The target is an antibiotic biosynthesis monooxygenase from Acidimicrobiaceae bacterium, possibly one domain of the full protein.

Target sequence: MLIVAGTINVDPADVPLLRAAAALMMAATHQEPGNIEYVFSVSVADPGNVQIFEIWESADDLEKHFTLPHMATFQSTLKELTITGRALHRYEVASSEPM
Starting nanobody: QVQLVESGGGLVQAGGSLRLSCAASGRTFLLNSVGWFRQAPGKERESVAAINLIAGKPHYADSVKGRFTISRDNSKNTVYLQMNSLKPEDTAVYYCAAGGGFYPLEEEEYDYWGQGTQVTVSS

A model of the two together, with the target as the first chain:
């Protein structure tokens, strides 16, 4: 089980375009068999700061995710954005329990 | 915006090994993929290896699969190409390329290019 988490920063003027594209991306990604979580969140205090949180069953599922048509569509939108920063990490999950 | 500098090229005997380095500087957060390309004299530039920086799985041309390994050290913004069992046919200028694409397919997907490093494999 893997977590991909962190932030992407965009010019705030691009957030409406990103929000529309991210909504479609999340809806399509939730249908992927190996996706457990896939969330983009916009900070209310910093509207150009977008939080990213993904949980995948396996590395193979994450890898397949990057080959799918909705990823190619999302990539086309990302190329139109003014990206000002990014910090992402990939985490190997040792254990997971409900609290 | 992004600068790429290759190093580690040189002259080596057939069957030998070299490790190429590609050091990235500038706005490296724009990068989602890194690829190695090569161009032999009188030939078109061809893809050798590539890696998606998020998923981490490498891709290789059939001609180098099993002999070359692409890897990365994110703490140094550096990608490596370990070249083992070198053949005279591997003689070329090797280029590092990087871009914002997620799936490293075509040289047109790469926005930033290094100046290249010469690899010469003698028989």
């Amino acid at each position: 089980m893997l977590i991909v988490a962190g932030t992407i920063n965009v010019d705030p003027a691009d957030v409406p375009l990103l929000r529309a594209a991210a909504a479609l991306m999340m809806a399509a990604t939730h249908q992927e068999p190996g996706n457990i979580e896939y969330v983009f969140s916009v900070s209310v205090a910093d509207p150009g700061n977008v939080q990213i949180f993904e949980i995948w069953e396996s590395a193979d599922d994450l890898e397949k995710h990057f080959t799918l048509p909705h990823m190619a569509t999302f990539q086309s939108t990302l190329k139109e954005l003014t990206i000002t920063g990014r910090a992402l990490h990939r985490y190997e999950v040792a254990s997971s329990e409900p609290m | 915006q992004v600068q790429l500098v290759e190093s580690g090229g040189g002259l080596v005997q057939a069957g030998g090994s070299l490790r190429l380095s590609c050091a990235a500087s500038g706005r490296t957060f724009l990068l989602n993929s890194v690829g190695w390309f090569r161009q032999a004299p009188g030939k078109e530039r061809e893809s050798v290896a590539a890696i998606n920086l998020i998923a981490g799985k490498p891709h290789y041309a059939d001609s180098v699969k099993g002999r070359f390994t692409i890897s990365r050290d994110n703490s140094k913004n550096t990608v490596y190409l370990q070249m083992n069992s070198l053949k005279p046919e591997d003689t070329a200028v090797y280029y590092c390329a990087a871009g914002g694409g997620f799936y490293p397919l075509e040289e047109e997907e790469y926005d930033y290019w290094g100046q290249g490093t010469q690899v010469t494999v003698s028989s």

Nothing here was measured: the complexes are computed structures, and every statement about better or worse binding is a judgment from those models.

Step 1 tries A to I at position 55 plus Y to D at position 103 on the template, meaning the best design so far, which here is the starting nanobody; binding to the target drops sharply, per model. Residues are counted straight along each chain. A55, in the binder's CDR2, sits against target E63 and F66, and its backbone H-bonds to target R90. Y103, in CDR3, rests on target T67. With both swaps the model no longer places the binder with confidence, so there are no new contacts to read. One possible reason is that I is bulkier than A in a spot that is already occupied, but the two swaps can't be separated. The template stays as it was.

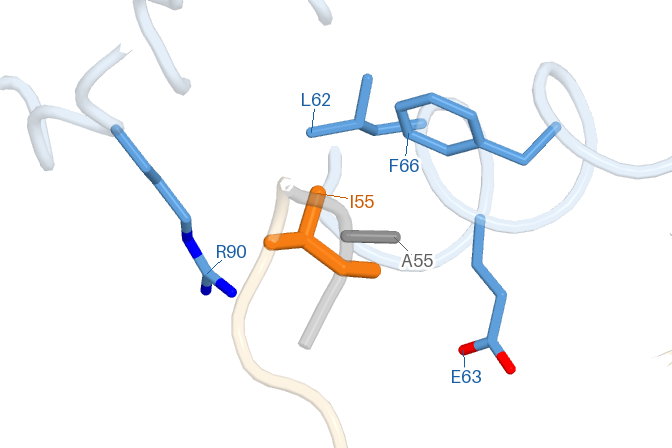
Close-up of A to I at position 55, with the old side chain in gray, the new one in orange and target residues L62, E63, F66 and R90 in blue. These views use one predicted model apiece and draw its polar contacts as dashes; only those that persist from model to model count as bonds in the text.

Step 2, R to F at 27, F to S at 29, F to L at 102 and Y to V at 103 vs. the template: much weaker, as predicted. In the template, the R27 side chain H-bonds to the backbone of target I83, and F29 covers target I83, T84, G85 and R86. Those two are in CDR1. In CDR3, F102 fills a patch made by target F66, M71, Q75 and L78, next to Y103 on T67. The variant gets no reliable placement. Two aromatic side chains shrink and a charge disappears, which probably costs contact on both loops, though no single swap can be blamed. The template is unchanged.

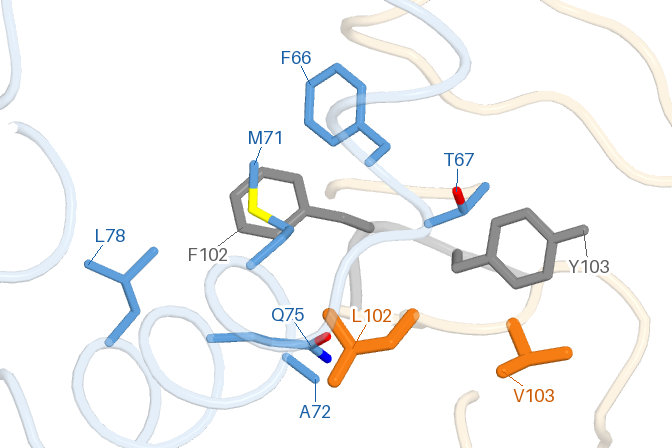
Close-up of F to L at position 102 and Y to V at position 103, laid onto the earlier design's pose, with target residues F66, T67, M71, A72, Q75 and L78.

Binding to the target is again what is examined in step 3, for I to M at 54, G to A at 100, G to T at 101 and Y to G at 103, and the predicted result is a loss relative to the template. In CDR2, M54 still touches target F66 and adds L88. In CDR3, T101 picks up an H-bond to target K79, where G101 had only grazed Q75. Against that, G103 has no side chain to rest on target T67, and A100 makes no lasting contact. The lost aromatic contact may outweigh the new H-bond, but four swaps moved together. The template is kept.

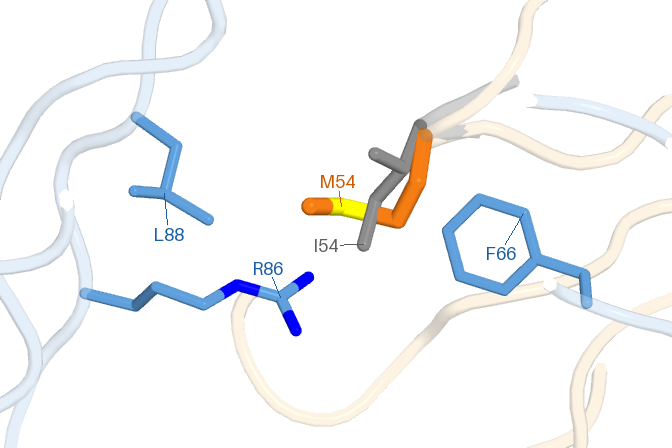
Close-up of I to M at position 54, with target residues F66, R86 and L88.

Note re step 4, R to Y at 27 plus I to V at 54: the pair improves predicted affinity for the target by a large margin. Y27's side chain H-bonds to the backbone of target L81 as well as I83, and it also packs against I83. V54 now reaches target V4 and L62 besides F66, and its backbone H-bonds to R90, a bond that A55 made before. Nearby, L30 settles on target L78 and K79, and N32 on F66, while A55 and F102 each lose their contact with F66. The gain looks like a better fit of both loops, with the credit shared. Y27 and V54 go into the template.

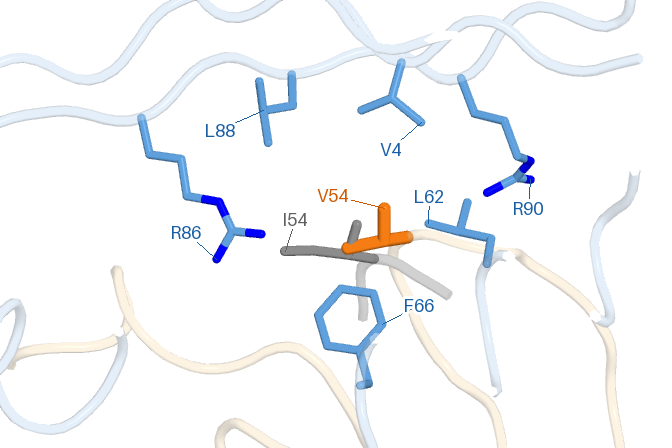
Close-up of I to V at position 54, with target residues V4, L62, F66, R86, L88 and R90.

My guess from the model is that step 5, F to D at 29 with G to K at 100, weakens binding severely. F29 lies on target I83, T84 and G85, with a backbone H-bond to R86. G100 H-bonds to target Q75 through its backbone. The variant has no trustworthy pose. Replacing a greasy aromatic ring with a charged D plausibly gives up that packing, but K100 arrived at the same time and could be just as responsible. The template stands.

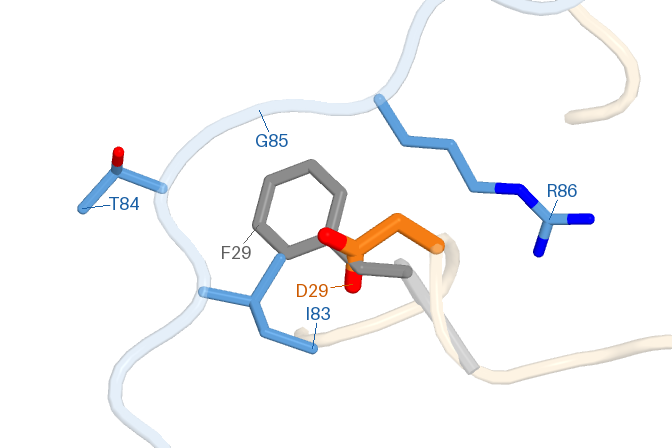
Close-up of F to D at position 29, laid onto the earlier design's pose, with target residues I83, T84, G85 and R86.

Step 6 is Y to R at 27 and V to L at 54. Predicted affinity class: compromised. R27 keeps a side-chain H-bond to the backbone of target I83 but loses the one to L81 and the packing. L54 touches only target F66, dropping V4, L62 and the backbone H-bond to R90, which A55 takes over. L30 comes away from target L78 and K79, and N32 from F66. L is as oily as V but shaped differently, so fit rather than polarity may be the issue at 54. The swaps are not carried forward.

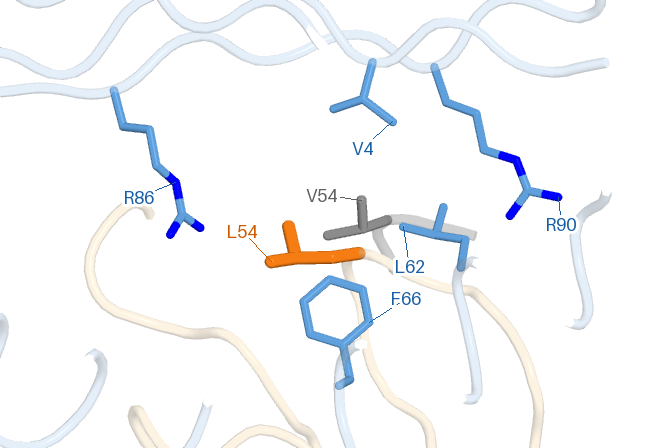
Close-up of V to L at position 54, with target residues V4, L62, F66, R86 and R90.

Step 7 tries V to Q at 54 and G to H at 100; binding to the target falls steeply, per model. The template's V54 is buried against target V4, L62 and F66, and G100 makes its backbone H-bond to Q75. Neither new residue can be placed with confidence. A polar Q is a poor match for that oily pocket, which is a likely contributor, though H100 may matter too. The template remains.

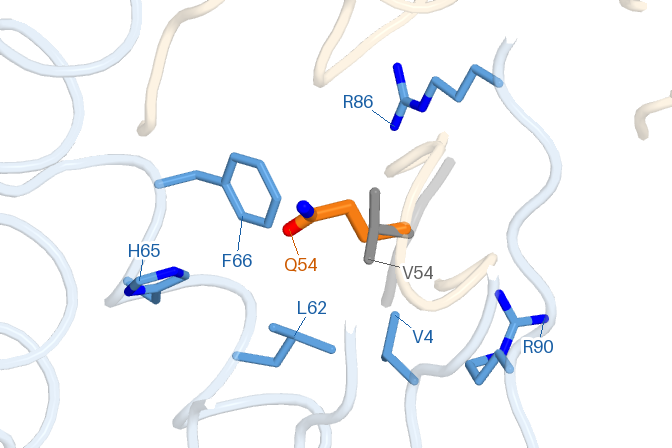
Close-up of V to Q at position 54, laid onto the earlier design's pose, with target residues V4, L62, H65, F66, R86 and R90.

Step 8, Y to R at 27, V to I at 54, K to T at 57 and E to K at 109 vs. the template: stronger, as predicted. R27's side chain now H-bonds to the backbone of target K79 and L81. I54 holds on to target V4 and F66 and the backbone H-bond to R90. In CDR2, K57 gives up a salt bridge with target D60, while T57 packs on A59 and H-bonds to E63. Position 109, in CDR3, has no steady contact before or after. Because the salt bridge is lost, the contacts don't clearly explain the gain, and it belongs to the set. All four swaps join the template.

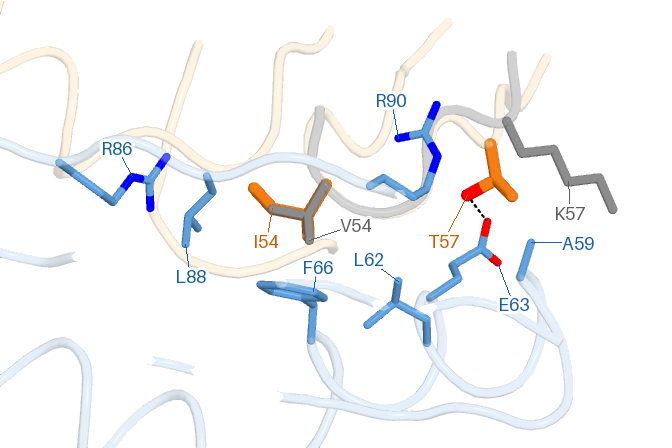
Close-up of V to I at position 54 and K to T at position 57, with target residues A59, L62, E63, F66, R86, L88 and R90.

Step 9 looks at binding to the target for a lone swap, D to E at 111 in CDR3, and the predicted result is rough parity with the template. D111 forms a salt bridge with target K79, and E111 forms the same one. Both are negative, and the extra length of E seems to make little difference here. The template keeps D111.

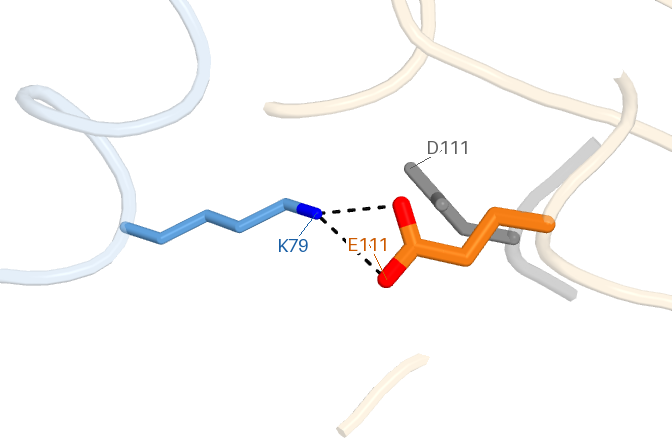
Close-up of D to E at position 111, with target residue K79.

Note re step 10, L to D at 30 plus A to L at 55: predicted affinity for the target is badly weakened. L30, in CDR1, packs on target L78 and the K79 side chain, and A55 sits on L62 and E63. No dependable pose comes back. D30 would swap an oily contact for a charge, and L55 adds bulk where a small residue sat. Either could be the cause. The template is untouched.

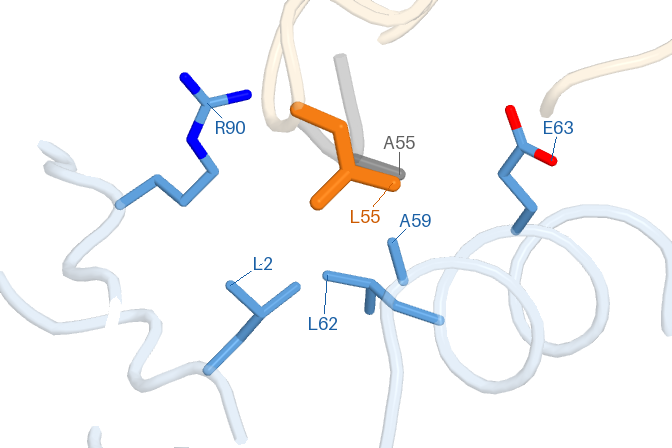
Close-up of A to L at position 55, with target residues L2, A59, L62, E63 and R90.

My guess from the model is that step 11, G to L at 101 on its own, strengthens binding. G101 merely brushes target F66, whereas L101 packs on M71 and A72. Y103 also gains a side-chain H-bond to the backbone of target T67. An oily side chain on an oily patch is the natural reading, and with a single swap the credit is clear. L101 enters the template.

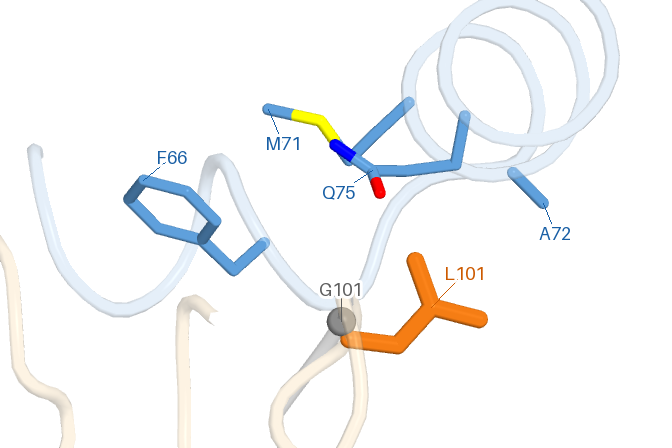
Close-up of G to L at position 101, with target residues F66, M71, A72 and Q75.

Step 12 combines R to Q at 27, I to A at 54, L to Y at 101 and Y to F at 112. Predicted affinity class: heavily compromised. Q27 loses the H-bonds to the backbone of target K79 and L81. A54 keeps F66 and the backbone H-bond to R90 but no longer reaches V4 or L62. Y101 still covers target M71 and A72, and position 112 matters little by contact. L31 and N32 also lose their H-bonds to target R86. The smaller A54 probably leaves its pocket underfilled, though the blame is shared. The template holds.

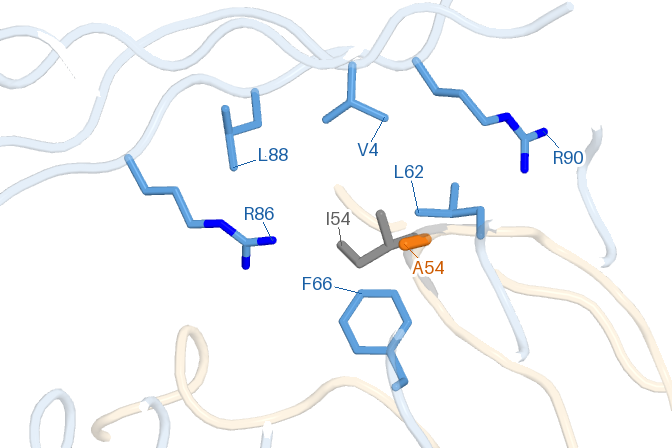
Close-up of I to A at position 54, with target residues V4, L62, F66, R86, L88 and R90.

Step 13 tries L to I at 31, T to K at 57, L to G at 101 and P to W at 104; binding to the target drops, per model. K57 forms salt bridges with target D60 and E63, and I31 keeps the backbone H-bond to R86. W104 finds no steady partner. G101, however, gives up target M71 and A72, and Y103 lets go of T67. Since L101 helped when tested alone, its removal likely contributes, and the added salt bridges don't make up the difference. The template is retained.

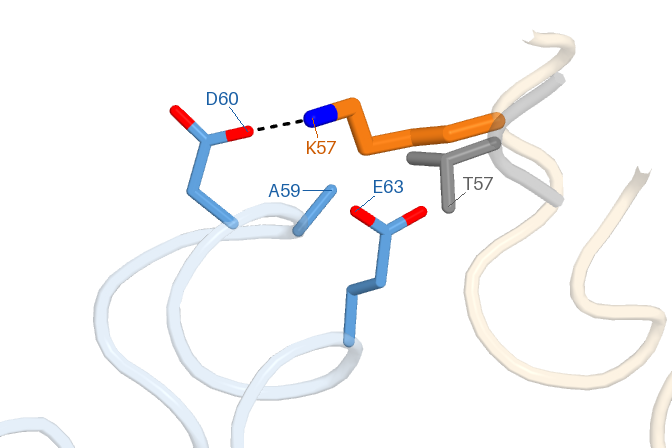
Close-up of T to K at position 57, with target residues A59, D60 and E63.

Step 14, G to S at 100 and Y to S at 103 vs. the template: about equivalent, as predicted. S100 packs on target Q75, while S103 loses both the packing on T67 and the H-bond to its backbone. F29 gains target T84 and G85, F102 regains F66, and R27 loses its H-bond to the K79 backbone. These gains and losses may simply offset each other. The template does not change.

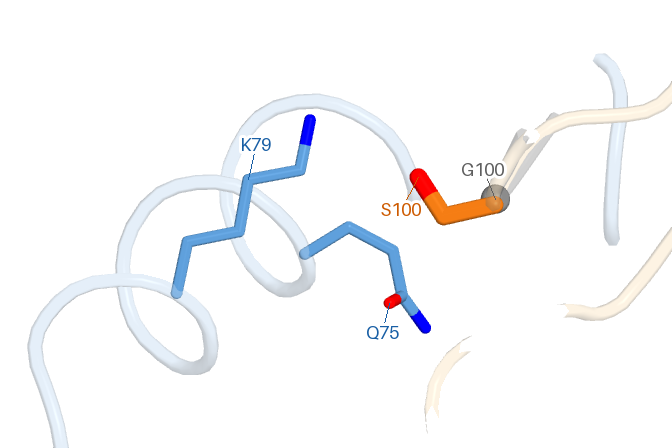
Close-up of G to S at position 100, with target residues Q75 and K79.

For step 15, I to M at 54 with G to Q at 56, binding to the target is examined once more, and the predicted result is a loss relative to the template. M54 keeps target F66 but drops V4, L62 and the backbone H-bond to R90. Q56, like G56, only grazes R90. H59 gains contact with target E63, and L31 loses its backbone H-bond to R86. The flexible M probably fills the pocket less well than I. The template is kept.

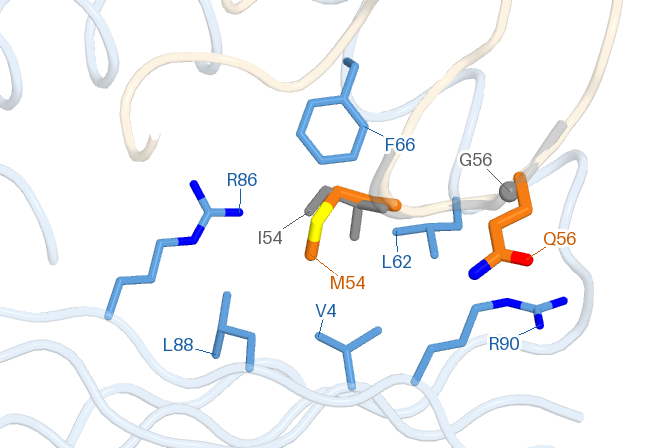
Close-up of I to M at position 54 and G to Q at position 56, with target residues V4, L62, F66, R86, L88 and R90.

Note re step 16, P to T at 58 and Y to F at 103: the pair improves predicted affinity for the target. F103 still packs on target T67 but, lacking the hydroxyl, loses the H-bond to its backbone. Position 58, in CDR2, has no steady contact either way. The contacts show a loss and no gain, so they don't explain the result, and neither swap can claim it. Both go into the template.

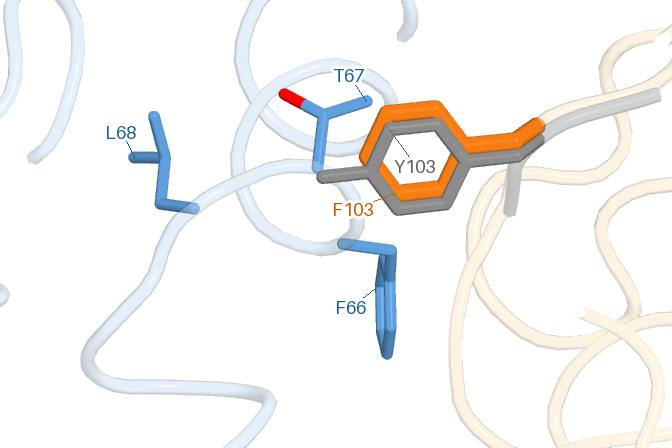
Close-up of Y to F at position 103, with target residues F66, T67 and L68.

That template is the best design overall, predicted to be far stronger than the start. It differs by K to T at 57, P to T at 58, G to L at 101, Y to F at 103 and E to K at 109.

Best design: QVQLVESGGGLVQAGGSLRLSCAASGRTFLLNSVGWFRQAPGKERESVAAINLIAGTTHYADSVKGRFTISRDNSKNTVYLQMNSLKPEDTAVYYCAAGGLFFPLEEEKYDYWGQGTQVTVSS

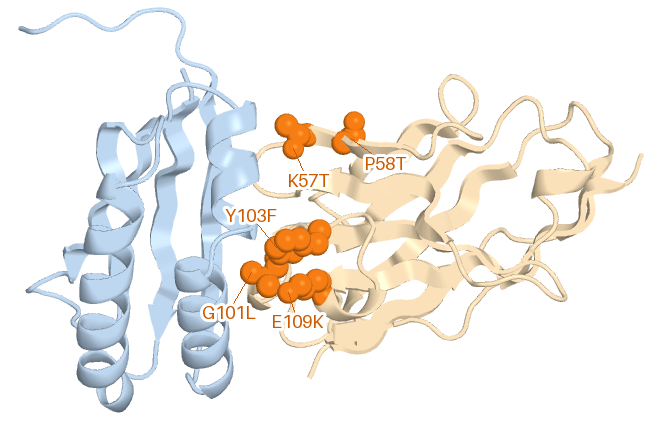
The whole final complex, with the target in pale blue, the binder in pale orange and the side chains that differ from the start as orange spheres.

What does this target want from a binder? The predictions favor an oily, well-fitted surface with a few polar anchors. Position 54 is central: I or V suits the pocket of target V4, L62 and F66, while L, M, A and Q all appear in weaker sets. Position 101 has the cleanest lesson, since L alone helped by covering M71 and A72. F at 29 and 102 and L at 30 are best kept, as the sets that replaced them with smaller or charged residues did badly. Position 55 seems to want a small A, since both sets with a bulkier residue there collapsed.

Among the polar anchors, an acid at 111 pairs with target K79, and D or E serves equally. At 27, R or Y can H-bond to the target's backbone around K79 to I83, and the sets with F or Q fared poorly. T at 57 was in a stronger set and K in a weaker one, even though K makes more salt bridges, so counting charges is a poor guide there. At 103, F is in the best design, but S came out about even alongside another swap, so that preference is soft. At 100, G or S looks tolerable, while K and H appeared only in sets that failed badly. The main things to avoid, on these predictions, are polar or charged side chains in the oily contacts and extra bulk at 55.